Editing a minibinder against a Pasteurellaceae HTH domain-containing protein

The target is an HTH domain-containing protein from Pasteurellaceae, or possibly one domain of it.

Target sequence: MDNLKPNAEIYHNPSREYISRLLTELQQHMSTSQIAKRLGVNRSTIYNYLREETDQRFTPCPYAVQFTLEVLLKSLKD

Starting binder: MLTPEQRAELARLEAQLRALERRALRVLKRLLSMPPSESTQRATRRFLKGFDREHQRIMRRMARIRRRAAA

Predicted structure:
Amino acid sequence: MDNLKPNAEIYHNPSREYISRLLTELQQHMSTSQIAKRLGVNRSTIYNYLREETDQRFTPCPYAVQFTLEVLLKSLKD
Amino acid sequence: MLTPEQRAELARLEAQLRALERRALRVLKRLLSMPPSESTQRATRRFLKGFDREHQRIMRRMARIRRRAAA
């Protein structure tokens, strides 16, 4: 039950690798476009979380977005 | 080393963070249970902006306290 609980402050992990893992898991259930709609962001914003950190367009995933992805994943596995 | 006053302020900030997370969980459960619509998307975007702003405010305050304690 607690394996995918929303993270506390000490568990904010904006790494491209972790965020990509969350998104890959969600994409087994919904499209990137559907994920963007659920988050209230443009699809391009999601792609910016996944860019190489040296890319000008790279955007570290905010904690609020990470939290929401984790809530969404938990809801799909229940 | 943290002073008693610094420990108390960190505890208050951690309580604020937990309250923010509880509210965020309630709001997001409601929003994510709804079909995506233009109004739902706008509401989610607005909420996430406010959530992120408040989370950052709390985190910056805690980091400042910890830096002062390390000096």
């Amino acid at each position: 039950m607690d394996n995918l609980k929303p993270n506390a402050e000490i568990y904010h992990n904006p790494s491209r690798e972790y965020i990509s893992r969350l998104l890959t898991e969600l994409q087994q259930h919904m499209s990137t476009s559907q994920i963007a709609k659920r988050l209230g962001v443009n699809r391009s914003t999601i792609y910016n979380y996944l860019r190489e950190e040296t890319d000008q367009r790279f955007t570290p995933c905010p904690y609020a977005v990470q939290f929401t992805l984790e809530v969404l994943l938990k809801s799909l596995k229940d | 080393m943290l002073t008693p006053e610094q420990r108390a302020e960190l505890a208050r900030l951690e309580a604020q963070l937990r309250a923010l997370e509880r509210r965020a969980l309630r709001v997001l459960k409601r929003l994510l249970s709804m079909p995506p619509s233009e109004s739902t998307q706008r509401a989610t975007r607005r909420f996430l902006k406010g959530f992120d702003r408040e989370h950052q405010r709390i985190m910056r305050r805690m980091a400042r306290i910890r830096r002062r304690a390390a000096a």

All structures and effects described here came from comparing computer predictions, not from measurements.

The first variant combined T44F, R45Y and F51W in the binder's second helix. Thr44 had rested on the target's Leu39, Arg45 on its Gly40, and Phe51 on its Tyr63, Ala64 and Phe67. Modelling the trio suggested far poorer binding than the starting design. The binder could no longer be placed reliably on the target. The larger aromatic side chains may have crowded the interface, but no single edit could be blamed.

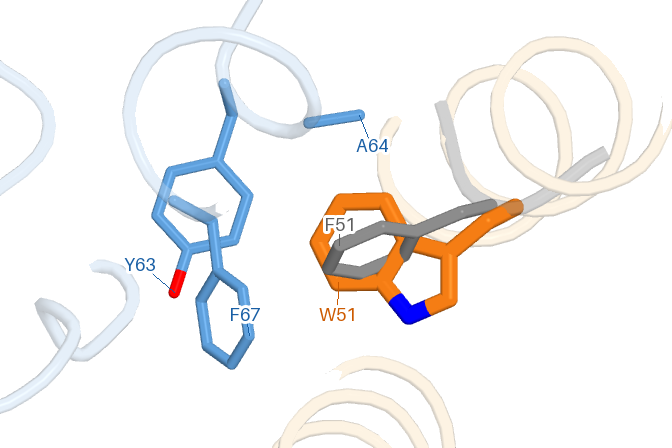
F51W beside target Tyr63, Ala64 and Phe67, with the variant laid onto the starting pose, the old side chain in gray, the new one in orange and target residues in blue. Only one of the repeated predictions is pictured each time, with dashes for its possible hydrogen bonds; the text counts only contacts that most of the models share.

H55Y replaced a second-helix histidine that lay against target Tyr63. Introducing it gave no real shift in predicted binding. The tyrosine kept that contact and added target Ala8, so either ring seemed to serve in this setting.

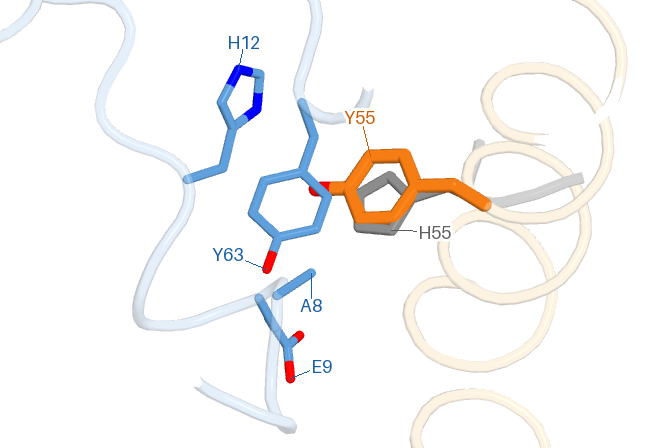
H55Y with target Ala8, Glu9, His12 and Tyr63.

P36Q changed the loop between the binder's helices, where the proline only grazed target Lys37 and Arg38. Binding-wise, the variant was predicted to be essentially unchanged. The glutamine lay more fully against Arg38, apparently to little benefit.

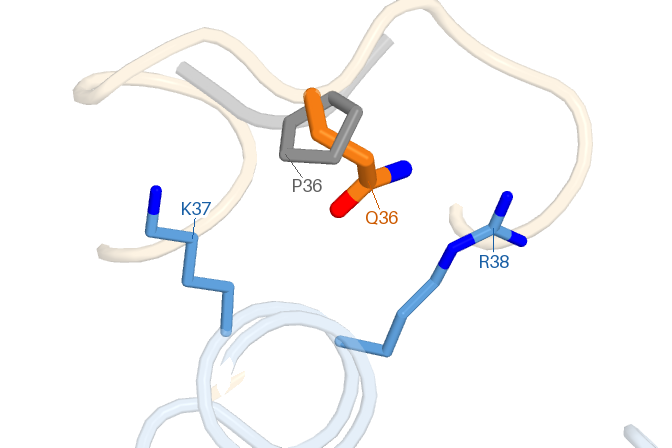
P36Q with target Lys37 and Arg38.

A24L, H55W and M62H came together. Ala24, in the binder's first helix, touched target Phe67, while in the second helix His55 touched target Tyr63 and Met62 had no consistent partner. With all three in place, predicted binding stayed level. Leu24 still met target Phe67, Trp55 moved to target Ala8, and His62 stayed unengaged. Binder Glu21 and Leu25 traded their old partners for the stretch around target Pro6, so gains and losses may have cancelled.

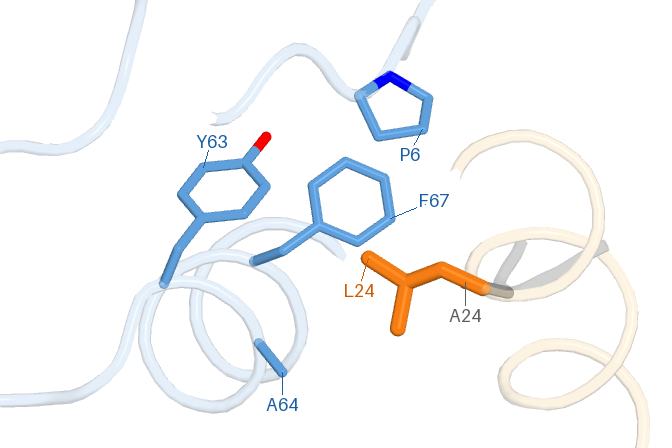
A24L with target Pro6, Tyr63, Ala64 and Phe67.

E21L, again made on the starting design, removed a first-helix glutamate that hydrogen-bonded to target Tyr63 and leaned on target Phe67. Modelling it suggested better binding. The leucine sat against both rings, and binder Leu25 now reached Phe67 too. This aromatic patch probably suited a hydrocarbon better than a carboxylate, which is costly to pull out of water even when it makes a hydrogen bond. E21L was carried forward.

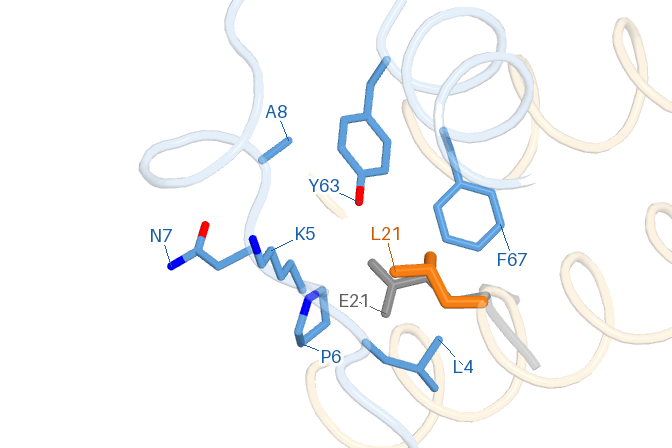
E21L with target Leu4 through Ala8, Tyr63 and Phe67.

H55Y was then tried on the E21L design, where the histidine still rested on target Tyr63. Adding it produced no appreciable shift in predicted binding, and it was not kept. The tyrosine touched target His12 as well as Tyr63, but the wider contact apparently added little.

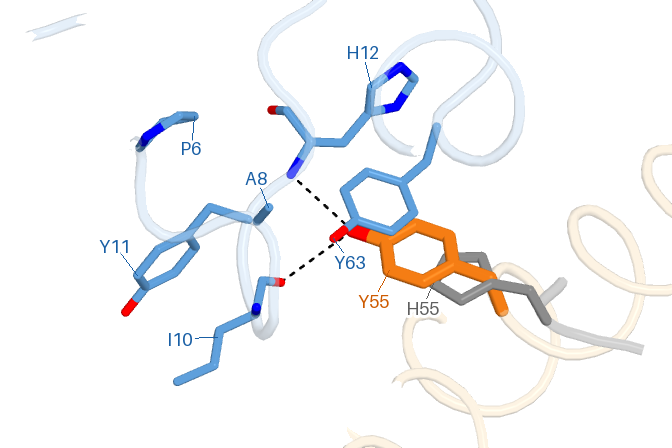
H55Y with target Pro6, Ala8, Ile10, Tyr11, His12 and Tyr63.

L48D replaced a second-helix leucine that sat against target Leu39. In predicted binding, the variant was severely impaired relative to the best design so far. No dependable bound arrangement emerged. A likely reason is that a short, charged side chain had been put into a sheltered, largely nonpolar spot.

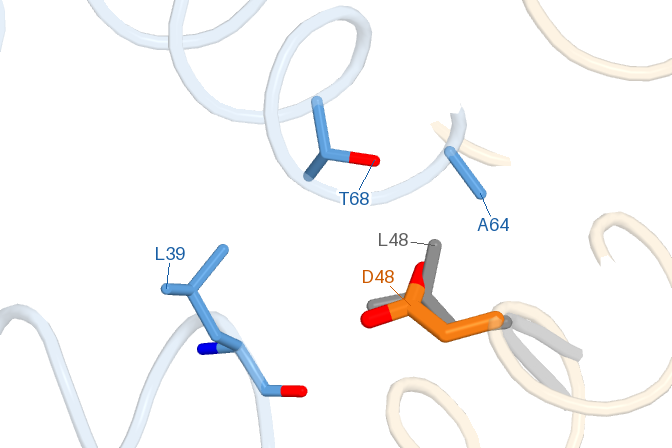
L48D laid onto the earlier design's pose, with target Leu39, Ala64 and Thr68.

Another variant combined L17I in the first helix with F51E and M59W in the second. Leu17 had brushed target Pro6 and Asn7, Met59 had brushed the same proline, and Phe51 had covered target Ala64 and Phe67. With these edits in place, predicted binding fell sharply, and the binder's placement became uncertain. Burying a glutamate against hydrophobic residues is a plausible cause, though F51E was not tested alone.

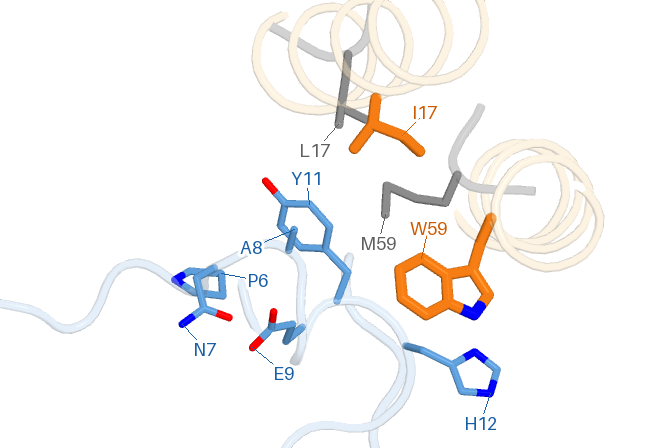
M59W and L17I with target Pro6 through Glu9, Tyr11 and His12.

L48H returned to the binder leucine that touched target Leu39. Modelling this edit suggested better binding. The histidine fitted against target Leu39, Ala64 and Val65, and hydrogen-bonded to the target's Leu39 backbone and Thr68. Elsewhere, binder Leu28 gained target Val71, while binder Leu21 lost target Phe67. Unlike aspartate, histidine can stay neutral, so it probably filled the space and satisfied polar groups without burying a charge. L48H joined E21L in the best design so far.

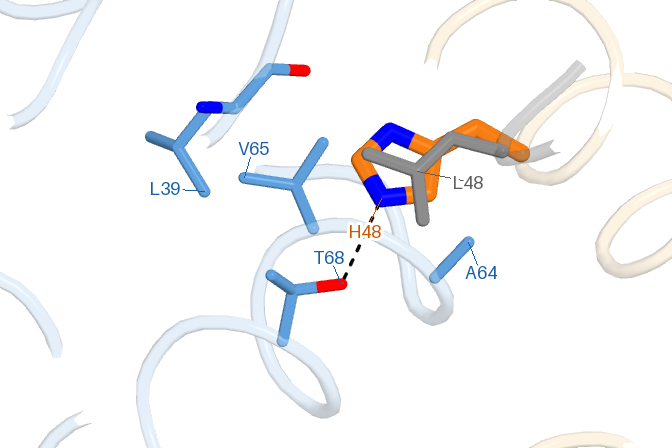
L48H with target Leu39, Ala64, Val65 and Thr68.

L21F, L28H and F51M were tried together. In the binder's first helix, Leu21 now touched target Leu4 and Tyr63, and Leu28 touched target Phe67, Thr68 and Val71. Binder Phe51 covered target Tyr63, Ala64 and Phe67. Introducing the set brought a decline in predicted binding. Phe21 shifted to target Ala8, Glu9 and Phe67, Met51 kept the old partners, and His28 hydrogen-bonded to target Thr68. Both His28 and binder Leu25 lost target Val71. That loss of hydrophobic cover may have outweighed the new polar contacts, although the edits could not be separated.

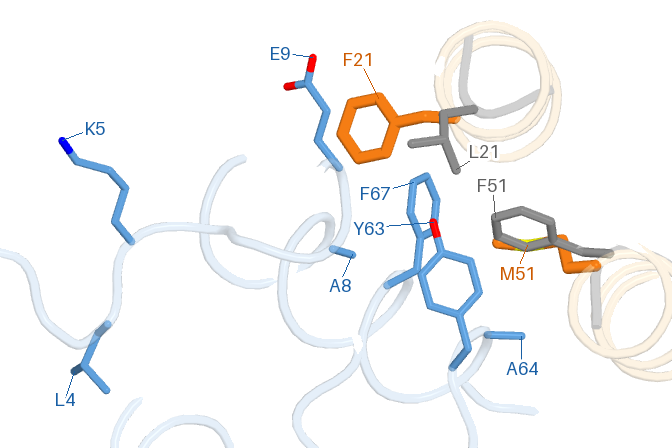
L21F and F51M with target Leu4, Lys5, Ala8, Glu9, Tyr63, Ala64 and Phe67.

D52F replaced a second-helix aspartate that touched target Ala64 and hydrogen-bonded to its backbone. Binding-wise, the variant was predicted to be badly impaired. The phenylalanine hardly reached Ala64. That residue lies near the start of a target helix, where backbone NH groups often lack partners, so the aspartate had probably supplied an acceptor that a phenyl ring could not.

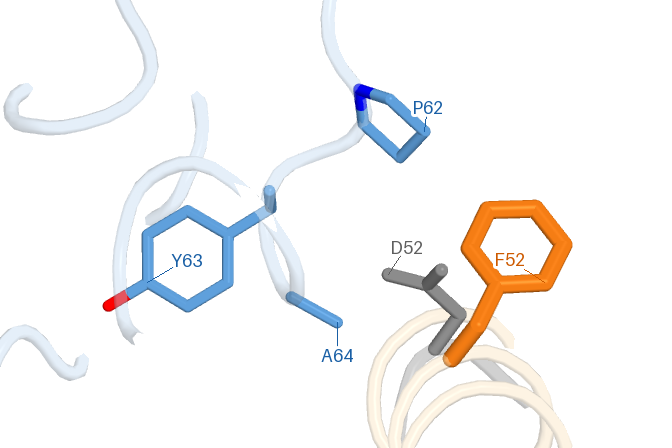
D52F with target Pro62, Tyr63 and Ala64.

L28M changed the binder leucine lying across target Phe67, Thr68 and Val71. With it in place, predicted binding stayed about level, so leucine was retained. The methionine lost Val71, but binder Leu32 picked up both Thr68 and Val71, which suggests that neighbouring side chains compensated.

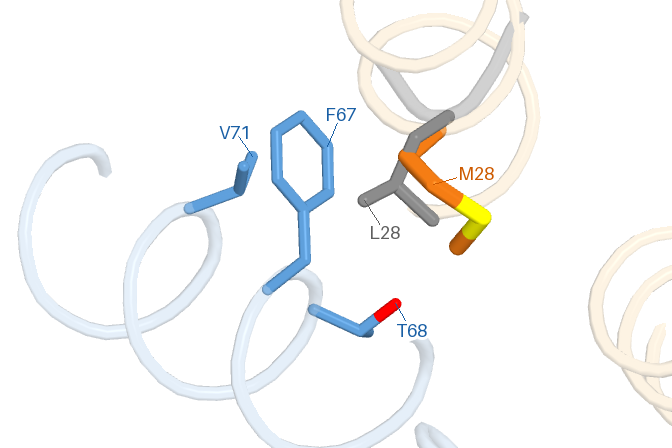
L28M with target Phe67, Thr68 and Val71.

L31F, Q41N and R45Y formed the next variant. First-helix Leu31 skimmed target Arg38, second-helix Gln41 touched target Lys37, and binder Arg45 lay on target Gly40 and hydrogen-bonded to its backbone. Modelling them suggested much poorer binding. Each new residue kept the same neighbour, but the hydrogen bond to Gly40 disappeared and binder Leu32 no longer nestled against target Arg38. Those losses may have contributed, though they do not clearly explain so large a drop.

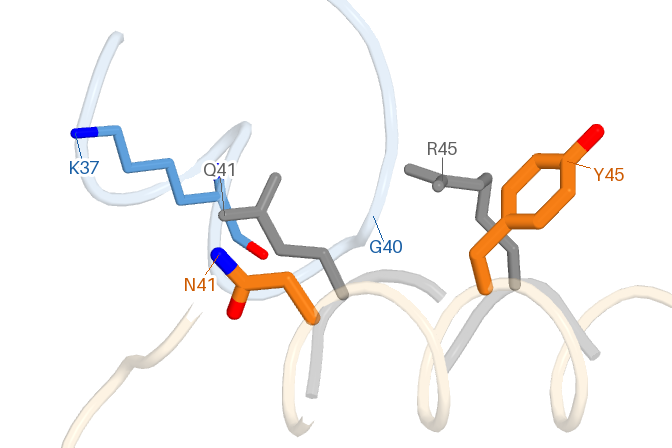
Q41N and R45Y with target Lys37 and Gly40.

P36Q, F51L and H55Y were then combined. In the best design so far, Pro36 touched target Arg38, Phe51 covered target Tyr63, Ala64 and Phe67, and His55 touched target Tyr63. Introducing the three gave an improvement in predicted binding, and all were carried forward. Gln36 and Leu51 kept their predecessors' partners. Tyr55 now lay against target Ile10, His12 and Tyr63 and hydrogen-bonded to the backbones of Ile10 and His12, while binder Leu21 moved from target Leu4 to Ile10. P36Q and H55Y had each been neutral alone in earlier backgrounds. Perhaps the smaller Leu51, or the presence of binder His48, let the tyrosine settle differently, but no variant isolated the cause.

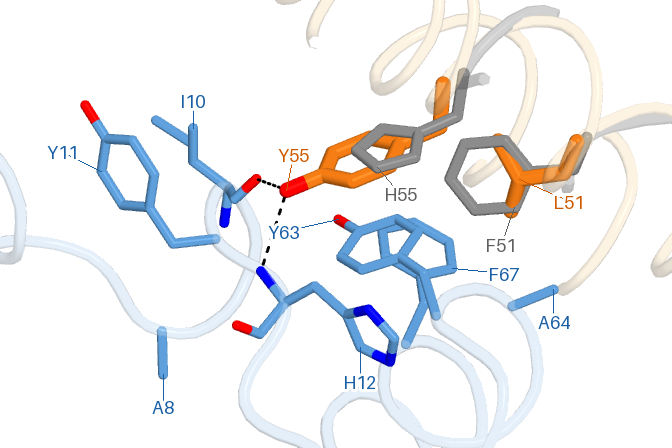
H55Y and F51L with target Ala8, Ile10, Tyr11, His12, Tyr63, Ala64 and Phe67.

D52S altered the binder aspartate, which by now hydrogen-bonded to the backbones of target Tyr63 and Ala64. In predicted binding, this variant was impaired. The serine made only glancing contact with target Pro62 and Ala64. Since a small polar residue and a large nonpolar one both lost the backbone bonding, aspartate's reach and charge probably mattered at this helix end.

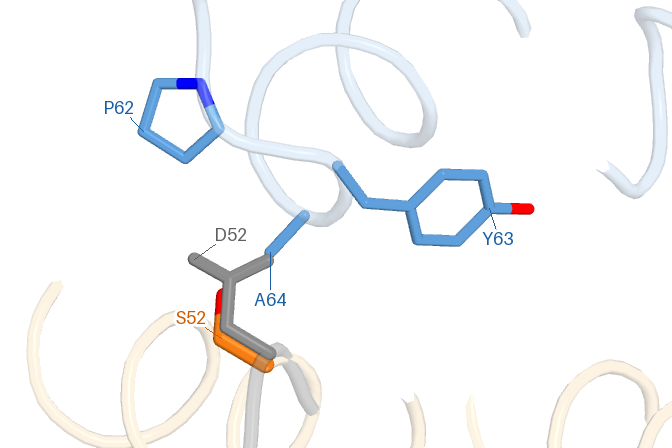
D52S with target Pro62, Tyr63 and Ala64.

R45Q replaced the binder arginine that lay on target Gly40 and bonded to its backbone. With glutamine in place, predicted binding held level, and the edit was not kept. Both interactions survived, suggesting that the hydrogen bond counted for more here than the positive charge.

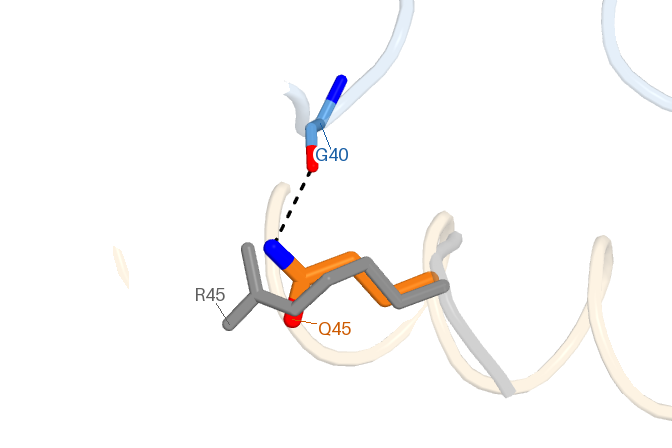
R45Q with target Gly40.

R66E reversed a charge late in the binder's second helix, where the arginine had no lasting contact with the target. Modelling it suggested unchanged binding, so arginine stayed. The glutamate only brushed target Leu4 and Lys5, presumably too peripheral a contact to matter.

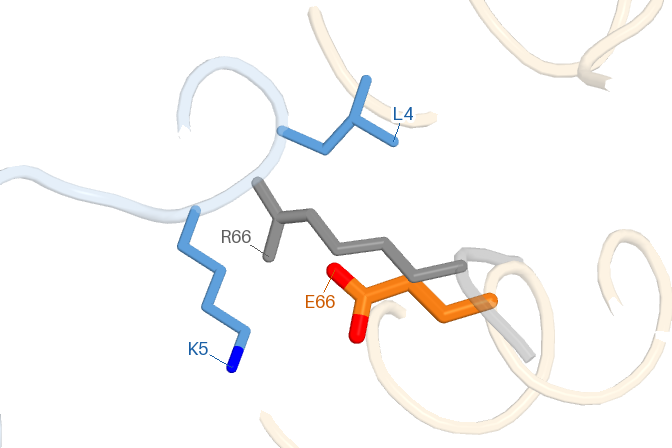
R66E with target Leu4 and Lys5.

L32I changed a first-helix leucine whose side chain met target Leu72 and whose backbone hydrogen-bonded to target Arg38. Introducing it brought no real shift in predicted binding, and it was left out. Isoleucine preserved both interactions, as might be expected of so similar a residue, although binder Arg45 lost its hydrogen bond to target Gly40.

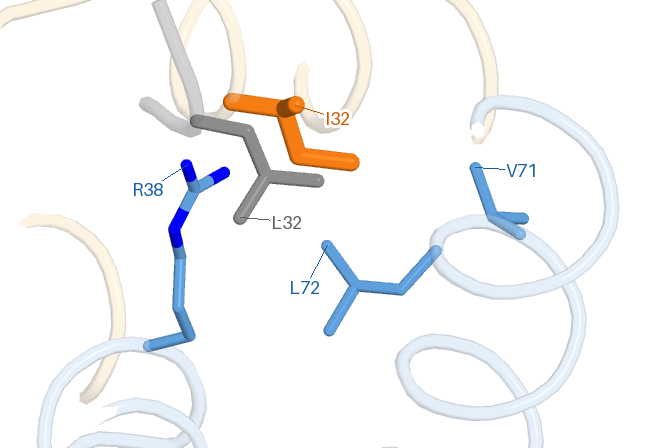
L32I with target Arg38, Val71 and Leu72.

The best design overall carried E21L, P36Q, L48H, F51L and H55Y. It was predicted to bind far better than the starting design, with a confidently modelled interface.

Final binder: MLTPEQRAELARLEAQLRALLRRALRVLKRLLSMPQSESTQRATRRFHKGLDREYQRIMRRMARIRRRAAA

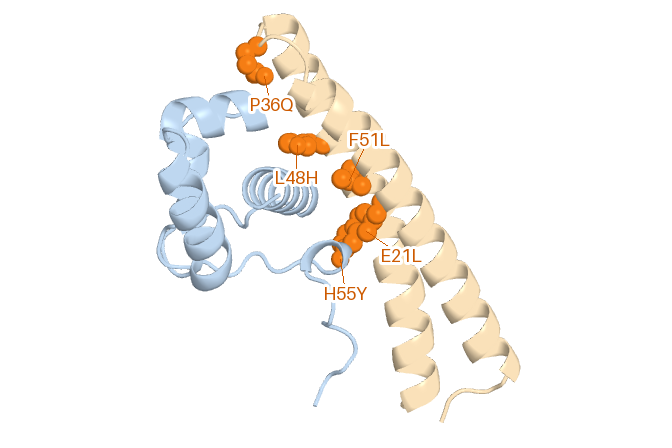
The whole final complex, with the target in pale blue, the binder in pale orange and side chains that differ from the start as orange spheres.

For this target, the predictions favored a nonpolar binder face over the helix bearing target Tyr63, Ala64, Phe67, Val71 and Leu72. Binder Leu21, Ala24, Leu25, Leu28, Leu32 and Leu51 supplied it, with leucine preferred to glutamate at 21 and similar hydrophobic residues tolerated at 28 and 32.

They also favored polar groups with specific partners: binder His48 bonding to target Thr68 while fitting against target Leu39, and binder Asp52 meeting the backbone of target Tyr63 and Ala64. Binder Tyr55 bonded to the target's Ile10 and His12 backbone, but was part of a gain only alongside other edits. Binder position 45 accepted arginine or glutamine against target Gly40, and the single edits at 36 and 66 made little difference.

The predictions argued against aspartate at binder position 48 and against giving up Asp52. Less certainly, because the evidence came from combined edits, they also disfavored a charge at 51, histidine at 28, and bulky aromatics facing the target's Arg38 to Gly40 stretch.